Interviewer: This site on a bacterial protein-tyrosine-phosphatase mixes greasy side chains with acidic and basic ones, so a binder has to cover the former without stranding the latter. Our starting point is a 70-residue minibinder.

The target sequence is: MRVLFVCRANICRSFMAERVFRRRLKEHNRNDIEVSSAALYDMGRASADPRAVDLLNKKGFDGYGHRSRLLTEDMIAEADKVIAMERANQEVIIDKYPVAECKVYLLKSFSENYNGLDEDIKDPSGRSDYHYRLCFAEIYMAIDGLTKRCI

The starting binder is: MKSEEEELDVIIEKIDAEFDENGGLSDEVQEELKEFAKKYGSYGIPLLLAILDNEELKKLVEEVIEEENQ

Backbone model:
Amino acid sequence: MRVLFVCRANICRSFMAERVFRRRLKEHNRNDIEVSSAALYDMGRASADPRAVDLLNKKGFDGYGHRSRLLTEDMIAEADKVIAMERANQEVIIDKYPVAECKVYLLKSFSENYNGLDEDIKDPSGRSDYHYRLCFAEIYMAIDGLTKRCI
Amino acid sequence: MKSEEEELDVIIEKIDAEFDENGGLSDEVQEELKEFAKKYGSYGIPLLLAILDNEELKKLVEEVIEEENQ
Repeated sequence: MRVLFVCRANICRSFMAERVFRRRLKEHNRNDIEVSSAALYDMGRASADPRAVDLLNKKGFDGYGHRSRLLTEDMIAEADKVIAMERANQEVIIDKYPVAECKVYLLKSFSENYNGLDEDIKDPSGRSDYHYRLCFAEIYMAIDGLTKRCI
Repeated sequence: MKSEEEELDVIIEKIDAEFDENGGLSDEVQEELKEFAKKYGSYGIPLLLAILDNEELKKLVEEVIEEENQ
């Protein structure tokens, strides 16, 4: 099974989602599930957002070695689940790759007790430390729900 | 009208400030936290706890909310 996280730039949100989910799967001995991430836009293989790296490391996750990747048709074809951070991301994916419509999900929809009022995990880039912590917290909670469905 | 996110921002700011200054939470802030829990508890409290950086403060917040549920 292959899970692909997608956000605008693949330097913060989808990167964090990938690293949190990979660690959770390792904790459950599910190394058979492959996890990756990609960007809607070409960032020239940018390194991860330093503030996202610091937050991951502080929380005990691996923050090293990430380079952004532009989403490709092959990545879509190989993925069993394509998981977007925002509804707008989901719309761009489906518009560009209509075949993906049946396997594109919003990450936040996996959260337990989620009330459905705000479906987006917003981009924290250029915002305060609070917004990075909020972003991580939403990802963490949604990954907890996603993990339970995959194991 | 305040949204869940705005109320979360307000309660986090108060909790952080009082804990930094006093190492605890006033009765007033504890009551505000309990009211937040009544309104948003099933999603909002897990989110609040996940946002907090300090394990001692996190434990204190959990204790306050546990009192409300007793």

Designer: Every structure and binding effect here is computed rather than measured. The starting design has no reliable predicted placement on the target.

Interviewer: Briefly: the binder swaps I12V and A50N, and predicted binding?

Designer: They improve it, and this variant becomes the running best. A defined pose emerges, with V12 in the binder's first helix against target Y130, and N50 in its second against target A137 and Y140. Either swap could be responsible.

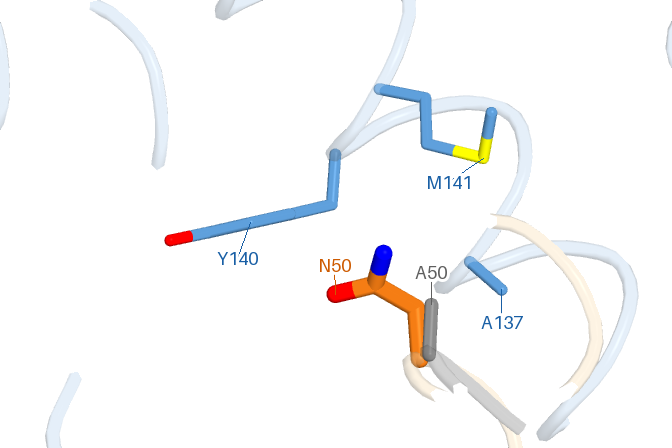
A50N beside target A137, Y140 and M141, with the old side chain gray, the new one orange and target residues blue. Throughout, dashed lines are the polar contacts of just the one model drawn; only those that persist from model to model count as bonds in the text.

Interviewer: Is the I51W variant predicted to be stronger than the running best, or weaker?

Designer: Much weaker. I51, in the second helix, rests on target R133 and L134. With tryptophan the model cannot place the binder reliably, perhaps because the double ring needs too much room.

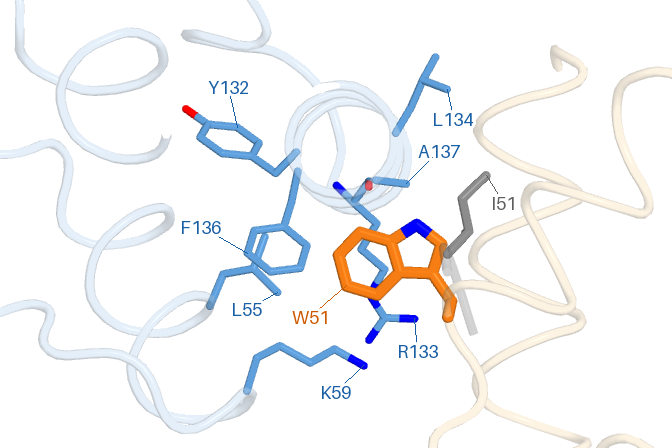
I51W near target R133, L134 and A137.

Interviewer: For predicted binding, is V12A with P46F an upgrade or a downgrade?

Designer: A downgrade, with no dependable pose. Alanine may fall short of target Y130, which V12 touches, or phenylalanine may crowd target M141, where the compact P46 sits.

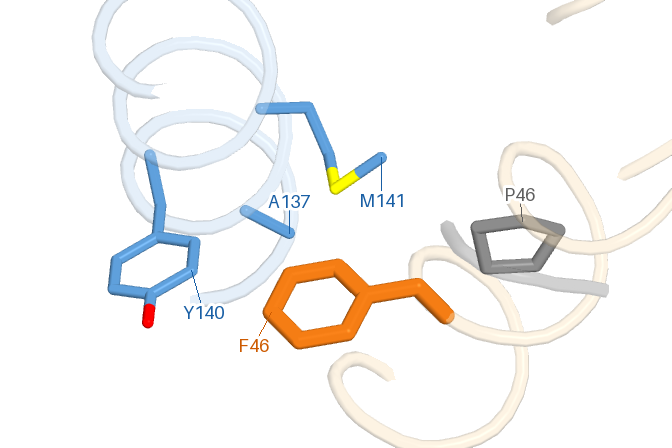
P46F near target A137, Y140 and M141.

Interviewer: Tell me if D53W compromises binding in the model.

Designer: No, it stays about level, so D53 remains. This loop position trades a salt bridge to target K59 for packing on target L55, K58, K59 and R133. Binder I51 gains a backbone hydrogen bond to R133, while N50 leaves target Y140. The gains and losses may cancel.

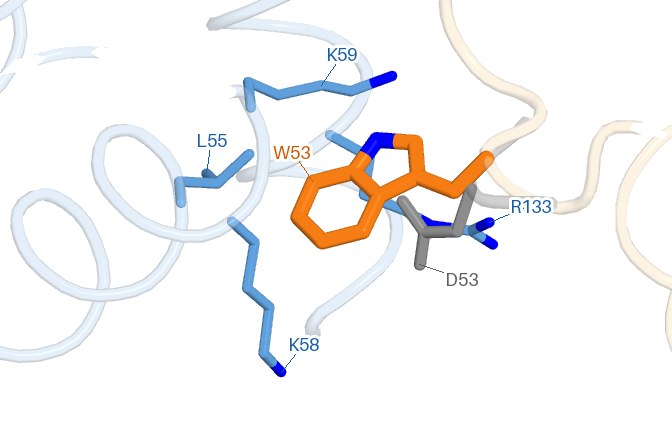
D53W among target L55, K58, K59 and R133.

Interviewer: What do D16F, L47V and L52W together do to predicted binding?

Designer: They impair it badly, leaving the pose uncertain. In the running best, D16 forms a salt bridge with target R133, L47 nestles among target L134, A137, E138 and M141, and L52 makes a backbone hydrogen bond to target K59. Phenylalanine cannot keep that bridge, but the blame cannot be divided.

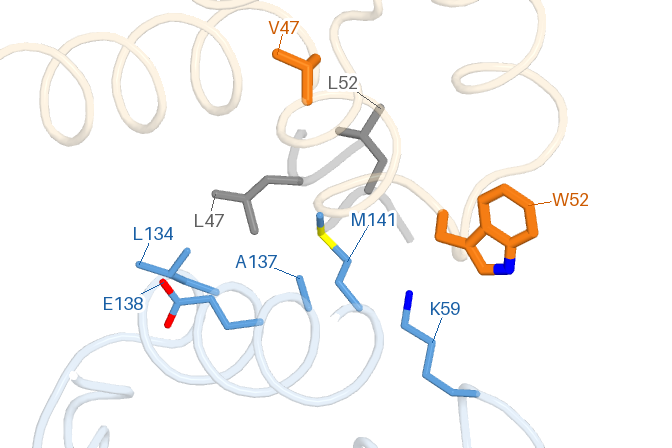
L47V and L52W overlaid on the earlier pose, near target K59, L134 and M141.

Interviewer: Is a variant with K2S, D16R and S42E expected to bind more strongly or more weakly?

Designer: Far more weakly, and no clear placement survives. K2 has no steady partner, whereas S42 touches target N113 and shares a backbone hydrogen bond with it. D16R would confront target R133 with another positive charge, a plausible but untested culprit.

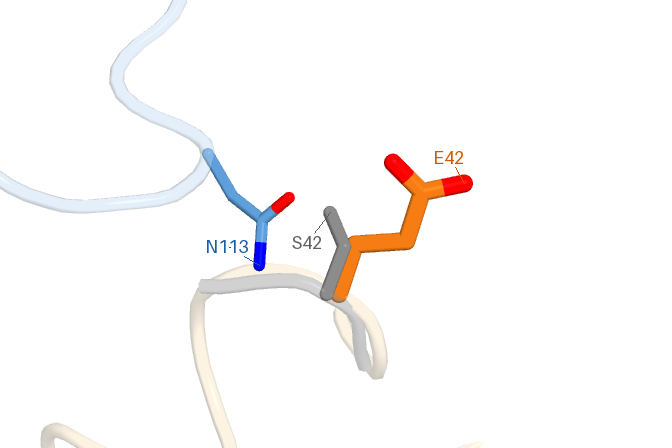
S42E overlaid on the earlier pose, beside target N113.

Interviewer: Does the model make L8A an upgrade or a downgrade?

Designer: A downgrade, and the pose becomes unreliable. L8 only grazes target Y130 and L134, so its contacts hardly explain this. It might support the binder's own helix packing.

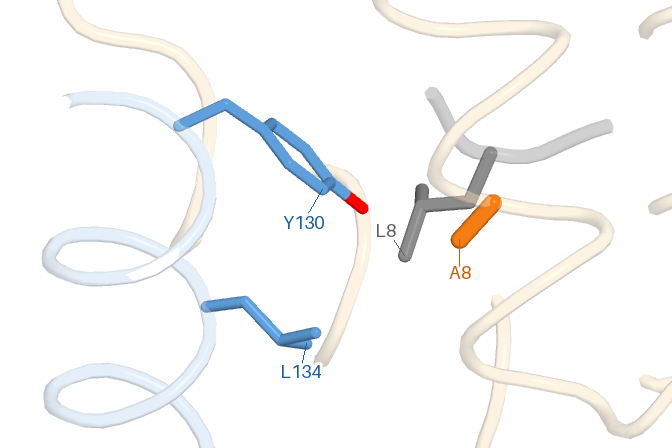
L8A near target Y130 and L134.

Interviewer: Tell me if S42A with P46F compromises predicted binding.

Designer: Yes, it does. The contacts of S42 with target N113 and P46 with target M141 give way to an unsettled pose. Both variants containing P46F fare worse, which casts suspicion on it, though neither isolates it.

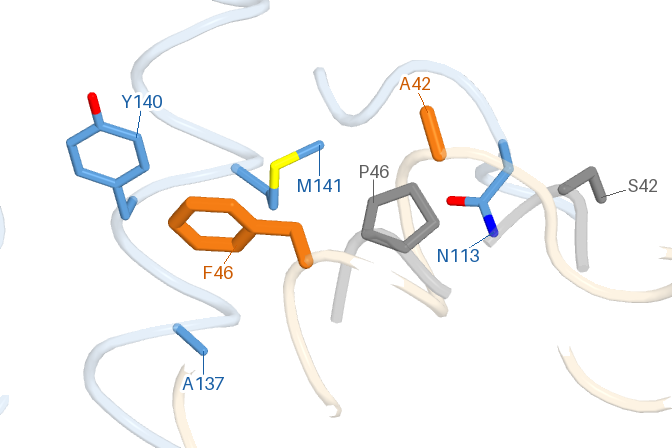
S42A and P46F near target N113, Y140 and M141.

Interviewer: Briefly: L47W and computed binding?

Designer: It impairs it severely, with no trustworthy pose. Leucine lies among L134, A137, E138 and M141 on a target helix, a niche that seems too snug for tryptophan.

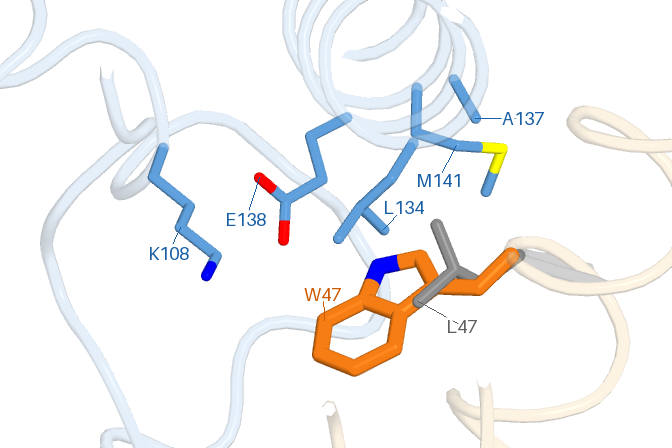
L47W among target L134, A137, E138 and M141.

Interviewer: Which better describes the prediction for L8M, Y43E and L47W together, stronger or weaker?

Designer: Much weaker, again without a clear pose. Y43E replaces a ring lying on target M141 with a charge, and L8M alters a glancing contact. Since L47W is so damaging alone, we learn little about either.

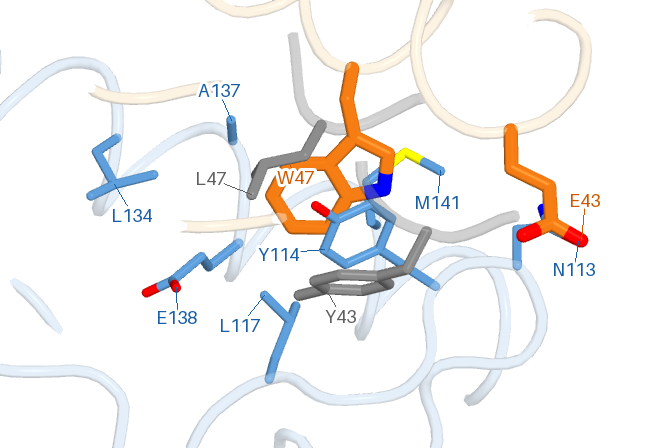
Y43E and L47W near target Y114, L134 and M141.

Interviewer: Is I51K a predicted upgrade or downgrade?

Designer: A steep downgrade, and the placement turns doubtful. Lysine would bring a positive charge to where isoleucine meets target R133 and L134, probably suiting neither the arginine nor the greasy leucine.

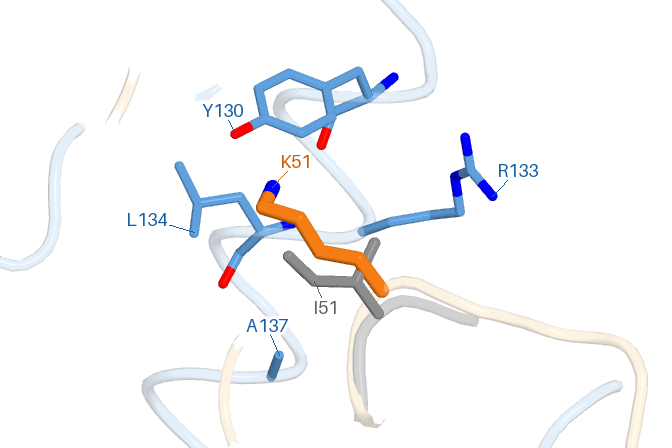
I51K overlaid on the earlier pose, near target Y130, R133 and L134.

Interviewer: Tell me if Y43I, L47W and D53L together compromise modelled binding.

Designer: Yes, heavily, and no firm pose remains. The swaps remove the ring on target M141, enlarge the leucine beside it and rule out the salt bridge to target K59. L47W could account for the result by itself.

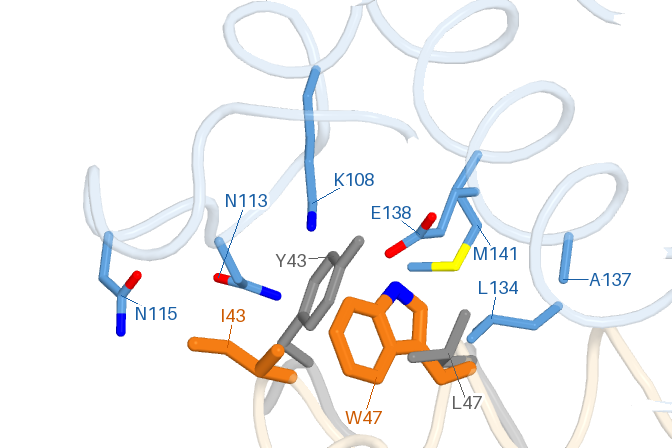
Y43I and L47W overlaid on the earlier pose, near target N113, L134 and M141.

Interviewer: And D53R's effect on predicted binding?

Designer: Essentially none, so the running best stands. The bridge to target K59 goes, and the arginine lands near the like-charged target R133. Perhaps in compensation, binder I51 gains a backbone hydrogen bond to R133, and binder K58 no longer sits close to target K59.

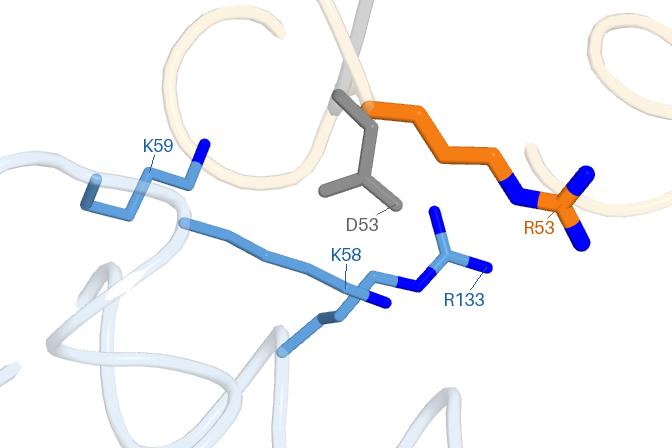
D53R near target K58, K59 and R133.

Interviewer: Should we expect the D16E variant to be a stronger binder or a weaker one?

Designer: A much stronger one in the model, and it becomes the running best. Both acids form a salt bridge with target R133, but binder I51 now also packs against target Y130 and makes the backbone hydrogen bond to R133. That bond appears in the position 53 variants without benefit, so I suspect glutamate's extra carbon lets the helices seat better overall.

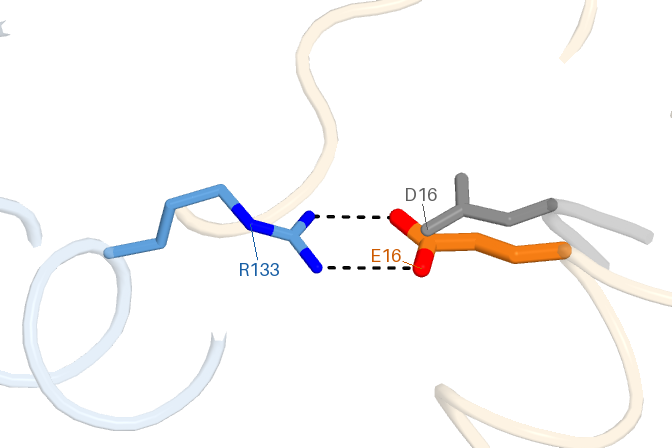
D16E beside target R133.

Interviewer: For computed binding, is I51Q an upgrade or a downgrade?

Designer: A large downgrade, with the pose in doubt. Glutamine puts a polar amide where isoleucine covers target Y130, R133 and L134. Taken with tryptophan and lysine, that suggests a need for a compact, hydrophobic side chain.

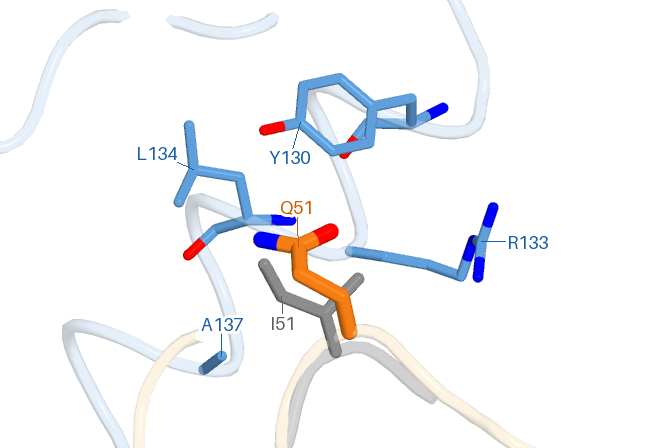
I51Q overlaid on the earlier pose, near target Y130, R133 and L134.

Interviewer: Tell me if D9E compromises predicted binding.

Designer: It doesn't; it strengthens it, and the swap is kept. Either acid at this first-helix position packs against target Y130 and shares a backbone hydrogen bond with it, so the contacts don't explain the gain. Glutamate's greater liking for helices may contribute.

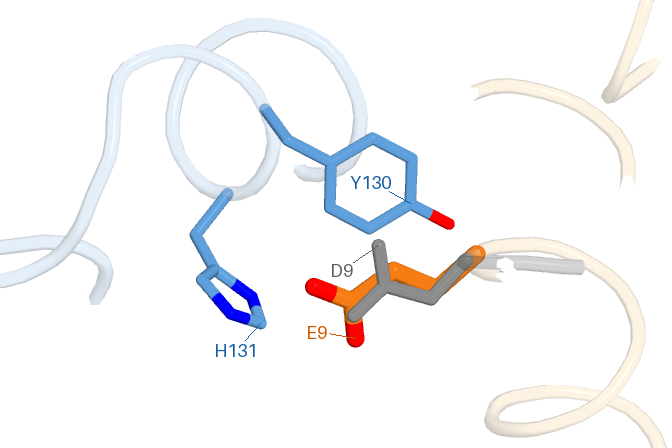
D9E near target Y130 and H131.

Interviewer: Briefly: E4F, E18D and D53E, and predicted binding?

Designer: They improve it, and all are carried forward. E4 merely brushes target N115, whereas F4 lies against the hydrophobic target L117. Position 18 has no steady partner either way. D53 by now bridges target K58 and K59; E53 keeps the K58 bridge and leans on target R133. Binder Y43 shifts from target K108 to N115, and S42 loses its hydrogen bond to target N113. No single swap can take the credit.

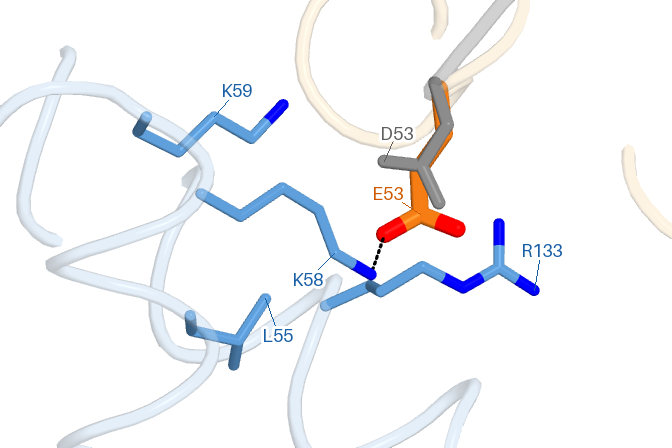
D53E among target L55, K58, K59 and R133.

Interviewer: With E5K, I11L and E68A, is the predicted binder stronger or weaker?

Designer: Neither; it is roughly equivalent, and the swaps are not kept. E5 bridges target K122 but sits against the like-charged target D118. K5 bridges target D118 and E138 and touches L134, yet approaches the positive target K108. Each charge apparently finds both attraction and repulsion. Positions 11 and 68 make no steady target contact before or after.

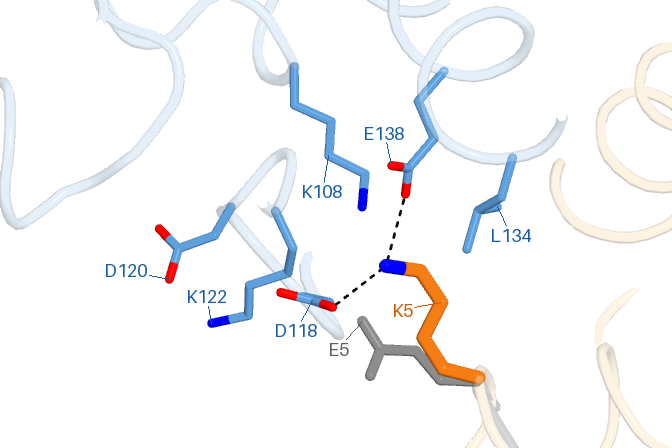
E5K among target K108, D118, K122 and E138.

Interviewer: Which design comes out best overall?

Designer: The one carrying E4F, D9E, I12V, D16E, E18D, A50N and D53E. It has a well-defined modelled interface and is predicted to bind far better than the start.

Its sequence is: MKSFEEELEVIVEKIEADFDENGGLSDEVQEELKEFAKKYGSYGIPLLLNILENEELKKLVEEVIEEENQ

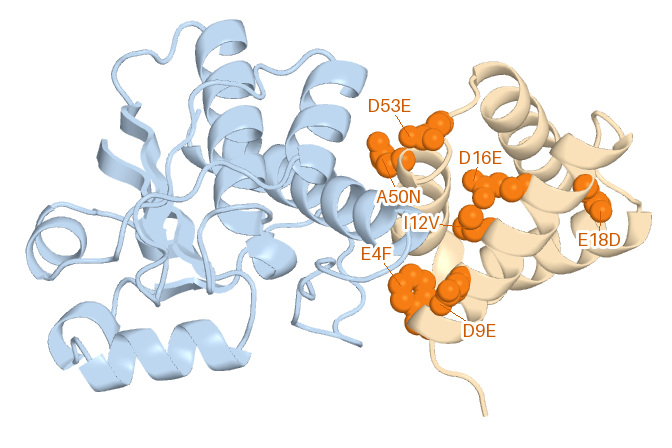
The final complex, with the target pale blue, the binder pale orange and side chains that differ from the start as orange spheres.

Interviewer: So what does this target want from a binder?

Designer: The predictions favor medium-sized hydrophobic side chains against the target helix running from Y130 to M141, with binder L47 on target L134, A137, E138 and M141, and binder I51 on target Y130, R133 and L134. They also favor glutamate over aspartate at binder position 16, paired with target R133, and at position 9, beside target Y130.

Binder F4, V12, S42, Y43, P46 and N50 supply the surrounding packing, though their individual worth is unresolved. Position 53 tolerates acidic, basic and aromatic side chains, and position 5 appears to accept either charge.

The predictions argue against tryptophan at 47 or 51, lysine or glutamine at 51, and trimming L8 to alanine. More tentatively, they discourage phenylalanine at 46 and giving up the acid at 16.